# Replacements in a minibinder against HERV-H LTR-associating protein 2

The target is HERV-H LTR-associating protein 2 from Percomorphaceae.

Target sequence: MESCILPCYFQTGGVVVLHWHAVQGNIPVHIFYNNQDQLKDQSERFRNRTSLFKDQIPKGNASLLLKGVKLQDEGRYKCYISNKTWEESFINLKVDAPVRKVDMQQLEDRITCSSQGVYPEPTLTWTTEPPSNETLQNRTSVQRPEQQLYSISSSLDPDPGLDYSCTVSTARSNRTATWFRPSRCF

Starting binder: MDETEILLRILYTLQTAAHRNLILATESSSQEAWSAFYEFSDAAQRVKDALRARKRRKEAARQ

All structures are computed, and every statement about binding is a prediction drawn from a modelled interface rather than a measurement.

## H19D + K48R

With H19D + K48R in the binder, the modelled interaction gets much weaker, and the starting design remains the running best. In that design, binder H19 on helix 1 touches target V16 and W86 and hydrogen-bonds to S82, while K48 on helix 2 forms a salt bridge with target E88. The candidate has no reliable pose, so the cause is unclear.

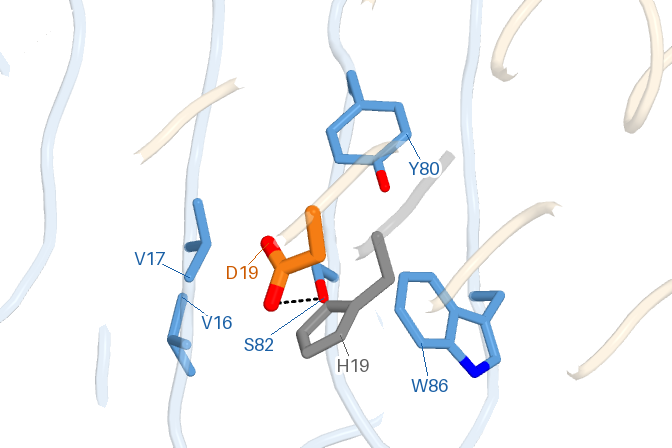
H19D near target V16, Y80, S82 and W86, with the old side chain gray, the new one orange and target residues blue. In every panel, a dashed line is a polar contact in that particular model; the description keeps to bonds found in a majority of the models.

## Y12H + K48Y

Y12H + K48Y greatly weakens the modelled interaction and is dropped. Histidine offers a smaller ring where Y12, on helix 1, lies against target W86, and tyrosine at 48 cannot form the salt bridge to target E88. Either could matter, but the binder cannot be placed with confidence.

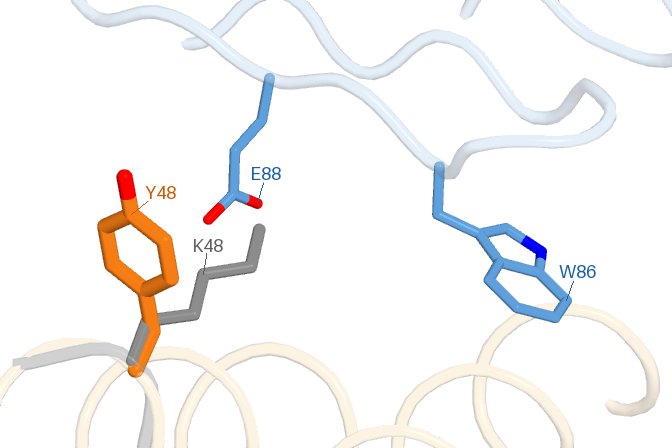
K48Y, overlaid on the earlier pose, near target W86 and E88.

## S29R + W34N

For S29R + W34N, the modelled interaction is far weaker, and neither replacement is kept. Loop residue S29 and helix 2 residue W34 both hydrogen-bond to target D41, and W34 also covers target H19 and I31. Losing that large ring is a plausible cause, though no dependable pose confirms it.

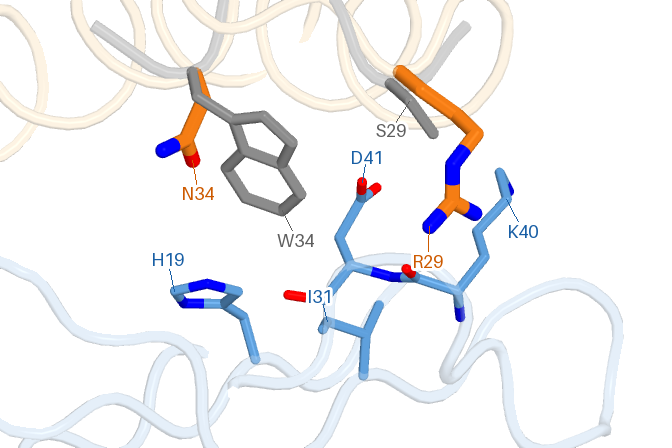
W34N and S29R, overlaid on the earlier pose, near target H19, I31, K40 and D41.

## Q15M + F37M

The modelled interaction weakens sharply with Q15M + F37M, which is discarded. Q15 on helix 1 rests against target W86, and F37 on helix 2 against target H19 and Y80. Methionine supplies neither the amide of one nor the flat ring of the other, and the candidate's placement is uncertain.

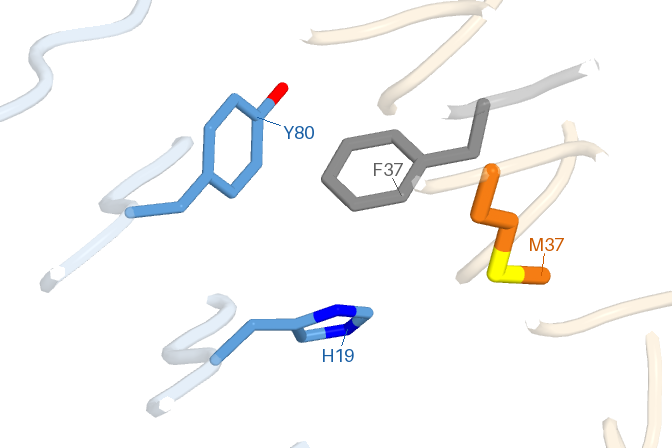
F37M near target H19 and Y80.

## E27V + F37R

E27V + F37R makes the modelled interaction much weaker, leaving the starting design in place. Valine cannot reproduce the hydrogen bond from E27, on helix 1, to target Y33, and arginine puts a charge where F37 meets the target's rings. No trustworthy pose emerges to distinguish these effects.

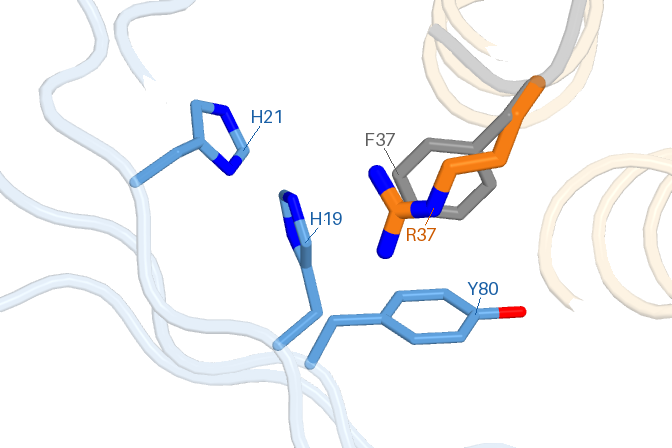
F37R, overlaid on the earlier pose, near target H19, H21 and Y80.

## Q15N + T26I

With Q15N + T26I, the modelled interaction gets stronger, and this candidate becomes the running best. The shorter N15 still touches target W86. On helix 1, I26 keeps threonine's contacts with target Y33 and Q38 and adds I31, although the backbone hydrogen bond to target K40 is absent here. A larger nonpolar side chain may suit this patch, but the pairing prevents assigning credit.

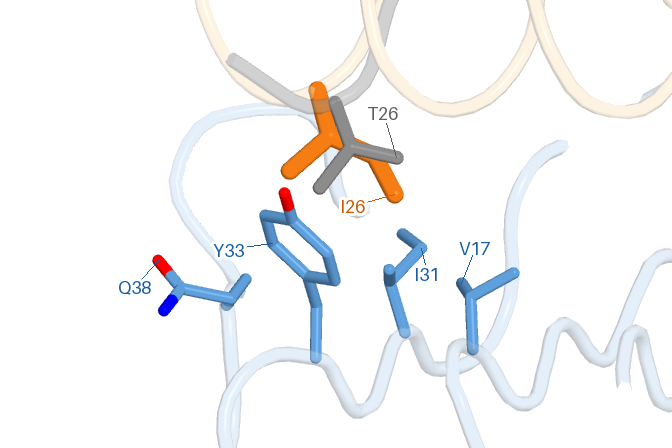
T26I near target V17, I31, Y33 and Q38.

## H19K + I26T

H19K + I26T weakens the modelled interaction and is not retained. Binder K19 gives up histidine's contact with target V16 and hydrogen-bonds to the backbone of target N83 instead of to S82. T26 touches the same residues as I26, so the contacts do not show whether the return to threonine contributes.

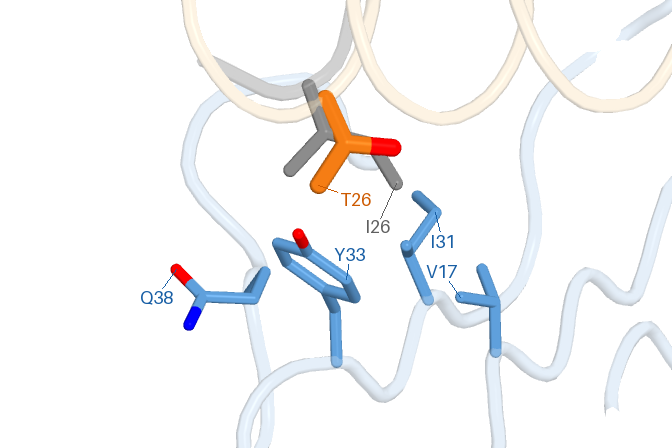
I26T near target V17, I31, Y33 and Q38.

## H19V + I23M

The modelled interaction gets weaker with H19V + I23M, so the running best stands. Binder V19 touches target Y80, S82 and W86 but cannot hydrogen-bond to S82 through its side chain. On helix 1, M23 keeps isoleucine's contact with target Y33 and loses V17. Either loss could account for the decline.

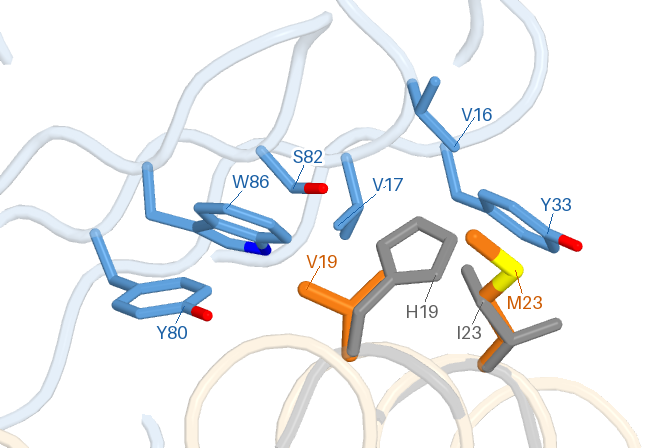
H19V and I23M near target V16, V17, Y33, Y80, S82 and W86.

## S29G + Q45H

S29G + Q45H strengthens the modelled interaction, and both replacements join the running best. On helix 2, Q45 only grazes target E88 and F90, whereas H45 lies against both and hydrogen-bonds to E88. This plausibly outweighs the hydrogen bonds lost from binder positions 29 and 34 to target D41, and from binder S41 to target K78. Glycine's own effect is not isolated.

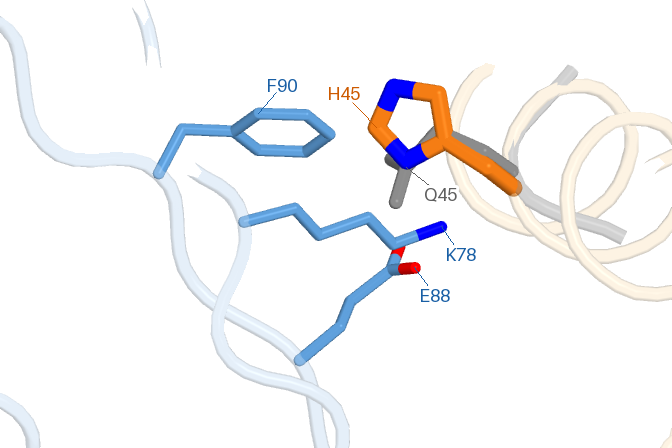
Q45H near target K78, E88 and F90.

## A25V + K48Y

With A25V + K48Y, the modelled interaction becomes far weaker, and the pair is set aside. Valine adds bulk on helix 1 where A25 just brushes target D41. Tyrosine removes the lysine that now hydrogen-bonds to the backbone of target W86. As with the earlier K48Y candidate, no reliable pose results.

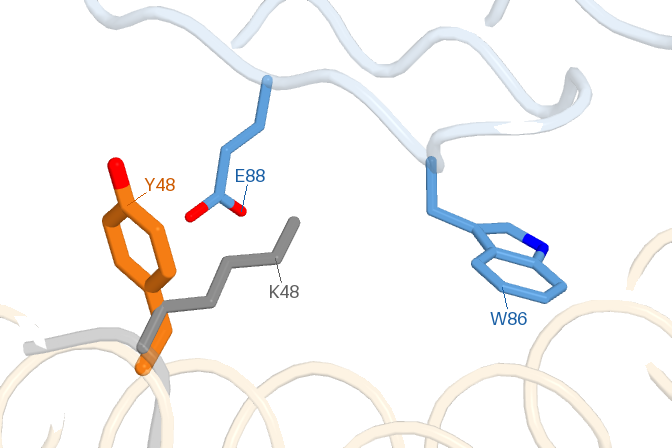
K48Y, overlaid on the earlier pose, near target W86 and E88.

## L22V + W34Y

L22V + W34Y leaves the modelled interaction about the same, and the running best is unchanged. On helix 1, the shorter V22 keeps target V17 but no longer reaches target H19 or Y80. Y34 also loses target H19, while keeping I31 and gaining a hydrogen bond to target D41. Elsewhere, new polar links from binder N15 and D42 may offset those lost from Y38 and K48.

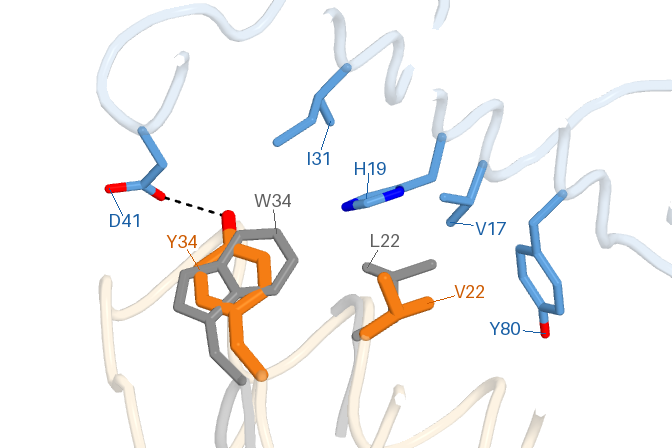
W34Y and L22V near target V17, H19, I31, D41 and Y80.

## N15Y + F37Y

The modelled interaction is much weaker with N15Y + F37Y, which is not carried forward. Y15 still touches target W86, and Y37 keeps phenylalanine's contacts while adding a hydrogen bond to target H19. Binder Y38 trades its bond to that histidine for one to the target N26 backbone, and K48 loses its backbone bond to target W86. These shifts do not readily explain so large a decline.

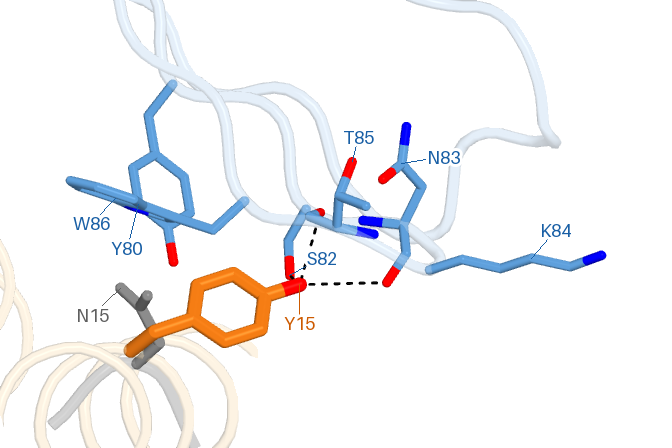
N15Y near target Y80, S82, N83, K84, T85 and W86.

## S41D + K48R

S41D + K48R gives a weaker modelled interaction and is dropped. On helix 2, binder D41 keeps serine's contact with target Y80 and forms a salt bridge with K78, but also sits close to the like-charged target E88. R48 exchanges lysine's bond to the target W86 backbone for a salt bridge with E88. Repulsion or the lost bond may outweigh the new charge pairs.

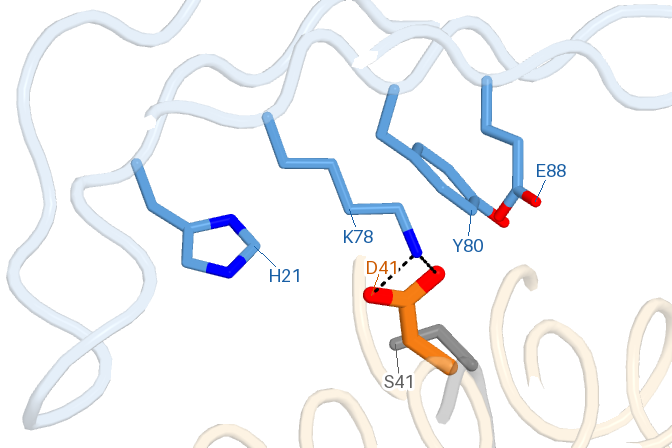
S41D near target H21, K78, Y80 and E88.

## H19D + W34Y

With H19D + W34Y, the modelled interaction strengthens, making this candidate the running best. Binder D19 keeps the hydrogen bond to target S82, adds one to Y80 and touches W86. Y34 hydrogen-bonds to target D41 but leaves target H19, as does the hydrogen bond from Y38. Binder I23 shifts from target V17 and Y33 to V16.

A carboxylate plausibly suits the serine and tyrosine hydroxyls, though neither replacement is tested alone. The earlier decline with H19D + K48R may therefore reflect the arginine or the different background.

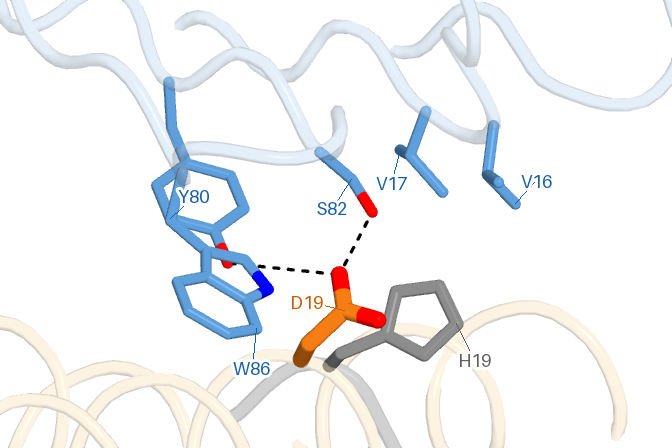
H19D near target V16, V17, Y80, S82 and W86.

## D19H + H45E

D19H + H45E weakens the modelled interaction greatly, and the running best holds. Binder H19 bonds to target S82 but not Y80. E45 gains a salt bridge with target R76, yet replaces the hydrogen bond to target E88 with a probably repulsive pairing of negative charges. Binder K48 also loses its bond to the target W86 backbone.

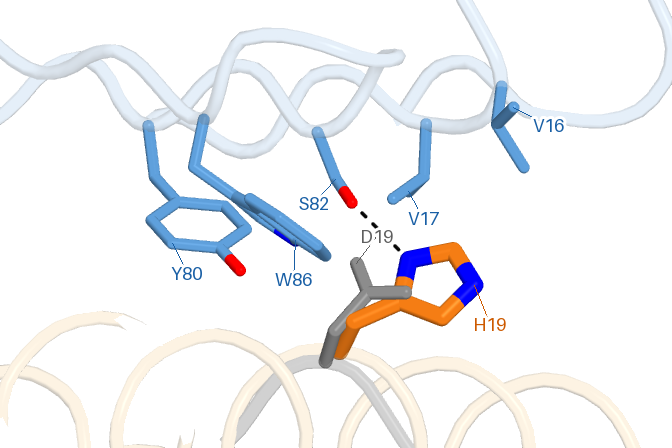
D19H near target V16, V17, Y80, S82 and W86.

## D19H + H45Q

For D19H + H45Q, the modelled interaction is again far weaker, and neither replacement is kept. The hydrogen bond to target Y80 disappears, and Q45 makes only glancing contact with target E88 and F90. Glutamine is neutral, so repulsion at position 45 is not required for a decline of this size.

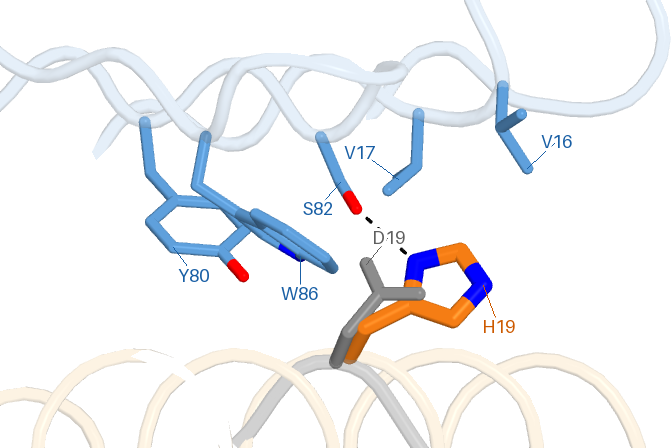
D19H near target V16, V17, Y80, S82 and W86.

## D19S + H45N

The modelled interaction gets weaker with D19S + H45N, so the running best is retained. Binder S19 keeps the hydrogen bond to target S82 but loses Y80 and W86. N45 bonds to target E88 without histidine's packing against E88 and F90. These smaller side chains appear to preserve only part of what aspartate and histidine provide.

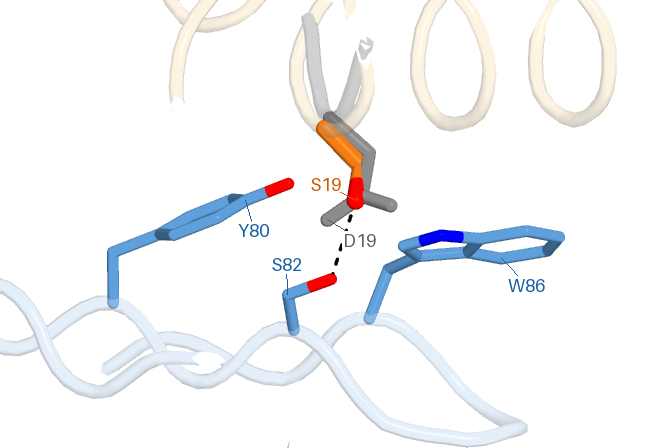
D19S near target Y80, S82 and W86.

## Overall best design and target preferences

The overall best design carries Q15N + H19D + T26I + S29G + W34Y + Q45H. Its modelled interaction is much stronger than that of the starting design, and its interface is predicted with confidence.

Final binder: MDETEILLRILYTLNTAADRNLILAIESGSQEAYSAFYEFSDAAHRVKDALRARKRRKEAARQ

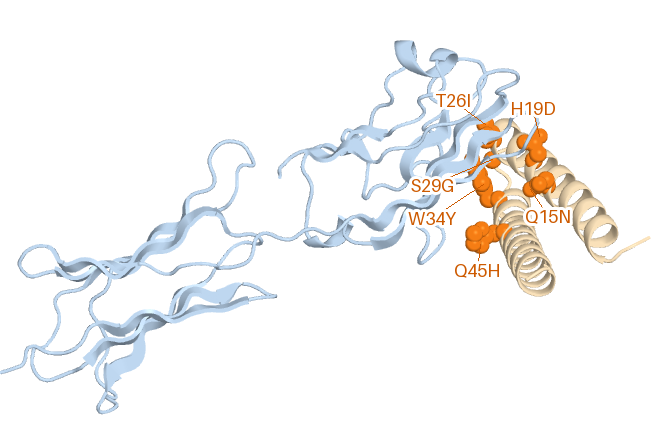
The final complex, with the target pale blue, the binder pale orange and side chains that differ from the start as orange spheres.

On helix 1, the predictions favor Y12 and the compact N15 against target W86, and aspartate at 19 accepting hydrogen bonds from target Y80 and S82. Nonpolar L22, I23 and I26 cover the target strand surface around V16, V17 and I31, while E27 hydrogen-bonds to target Y33.

On helix 2, they favor aromatic side chains: Y34 against target I31 and D41, F37 against target H19 and Y80, and Y38 against target H19, H21 and N26. Histidine at 45 both bonds to target E88 and lies against F90, and lysine at 48 reaches target E88 and the W86 backbone.

The predictions disfavor acidic residues at binder positions 41 and 45 near target E88, loss of the ring at 34, and the tested alternatives to F37 and K48. Because every replacement comes paired with another, these preferences remain inferences about individual positions.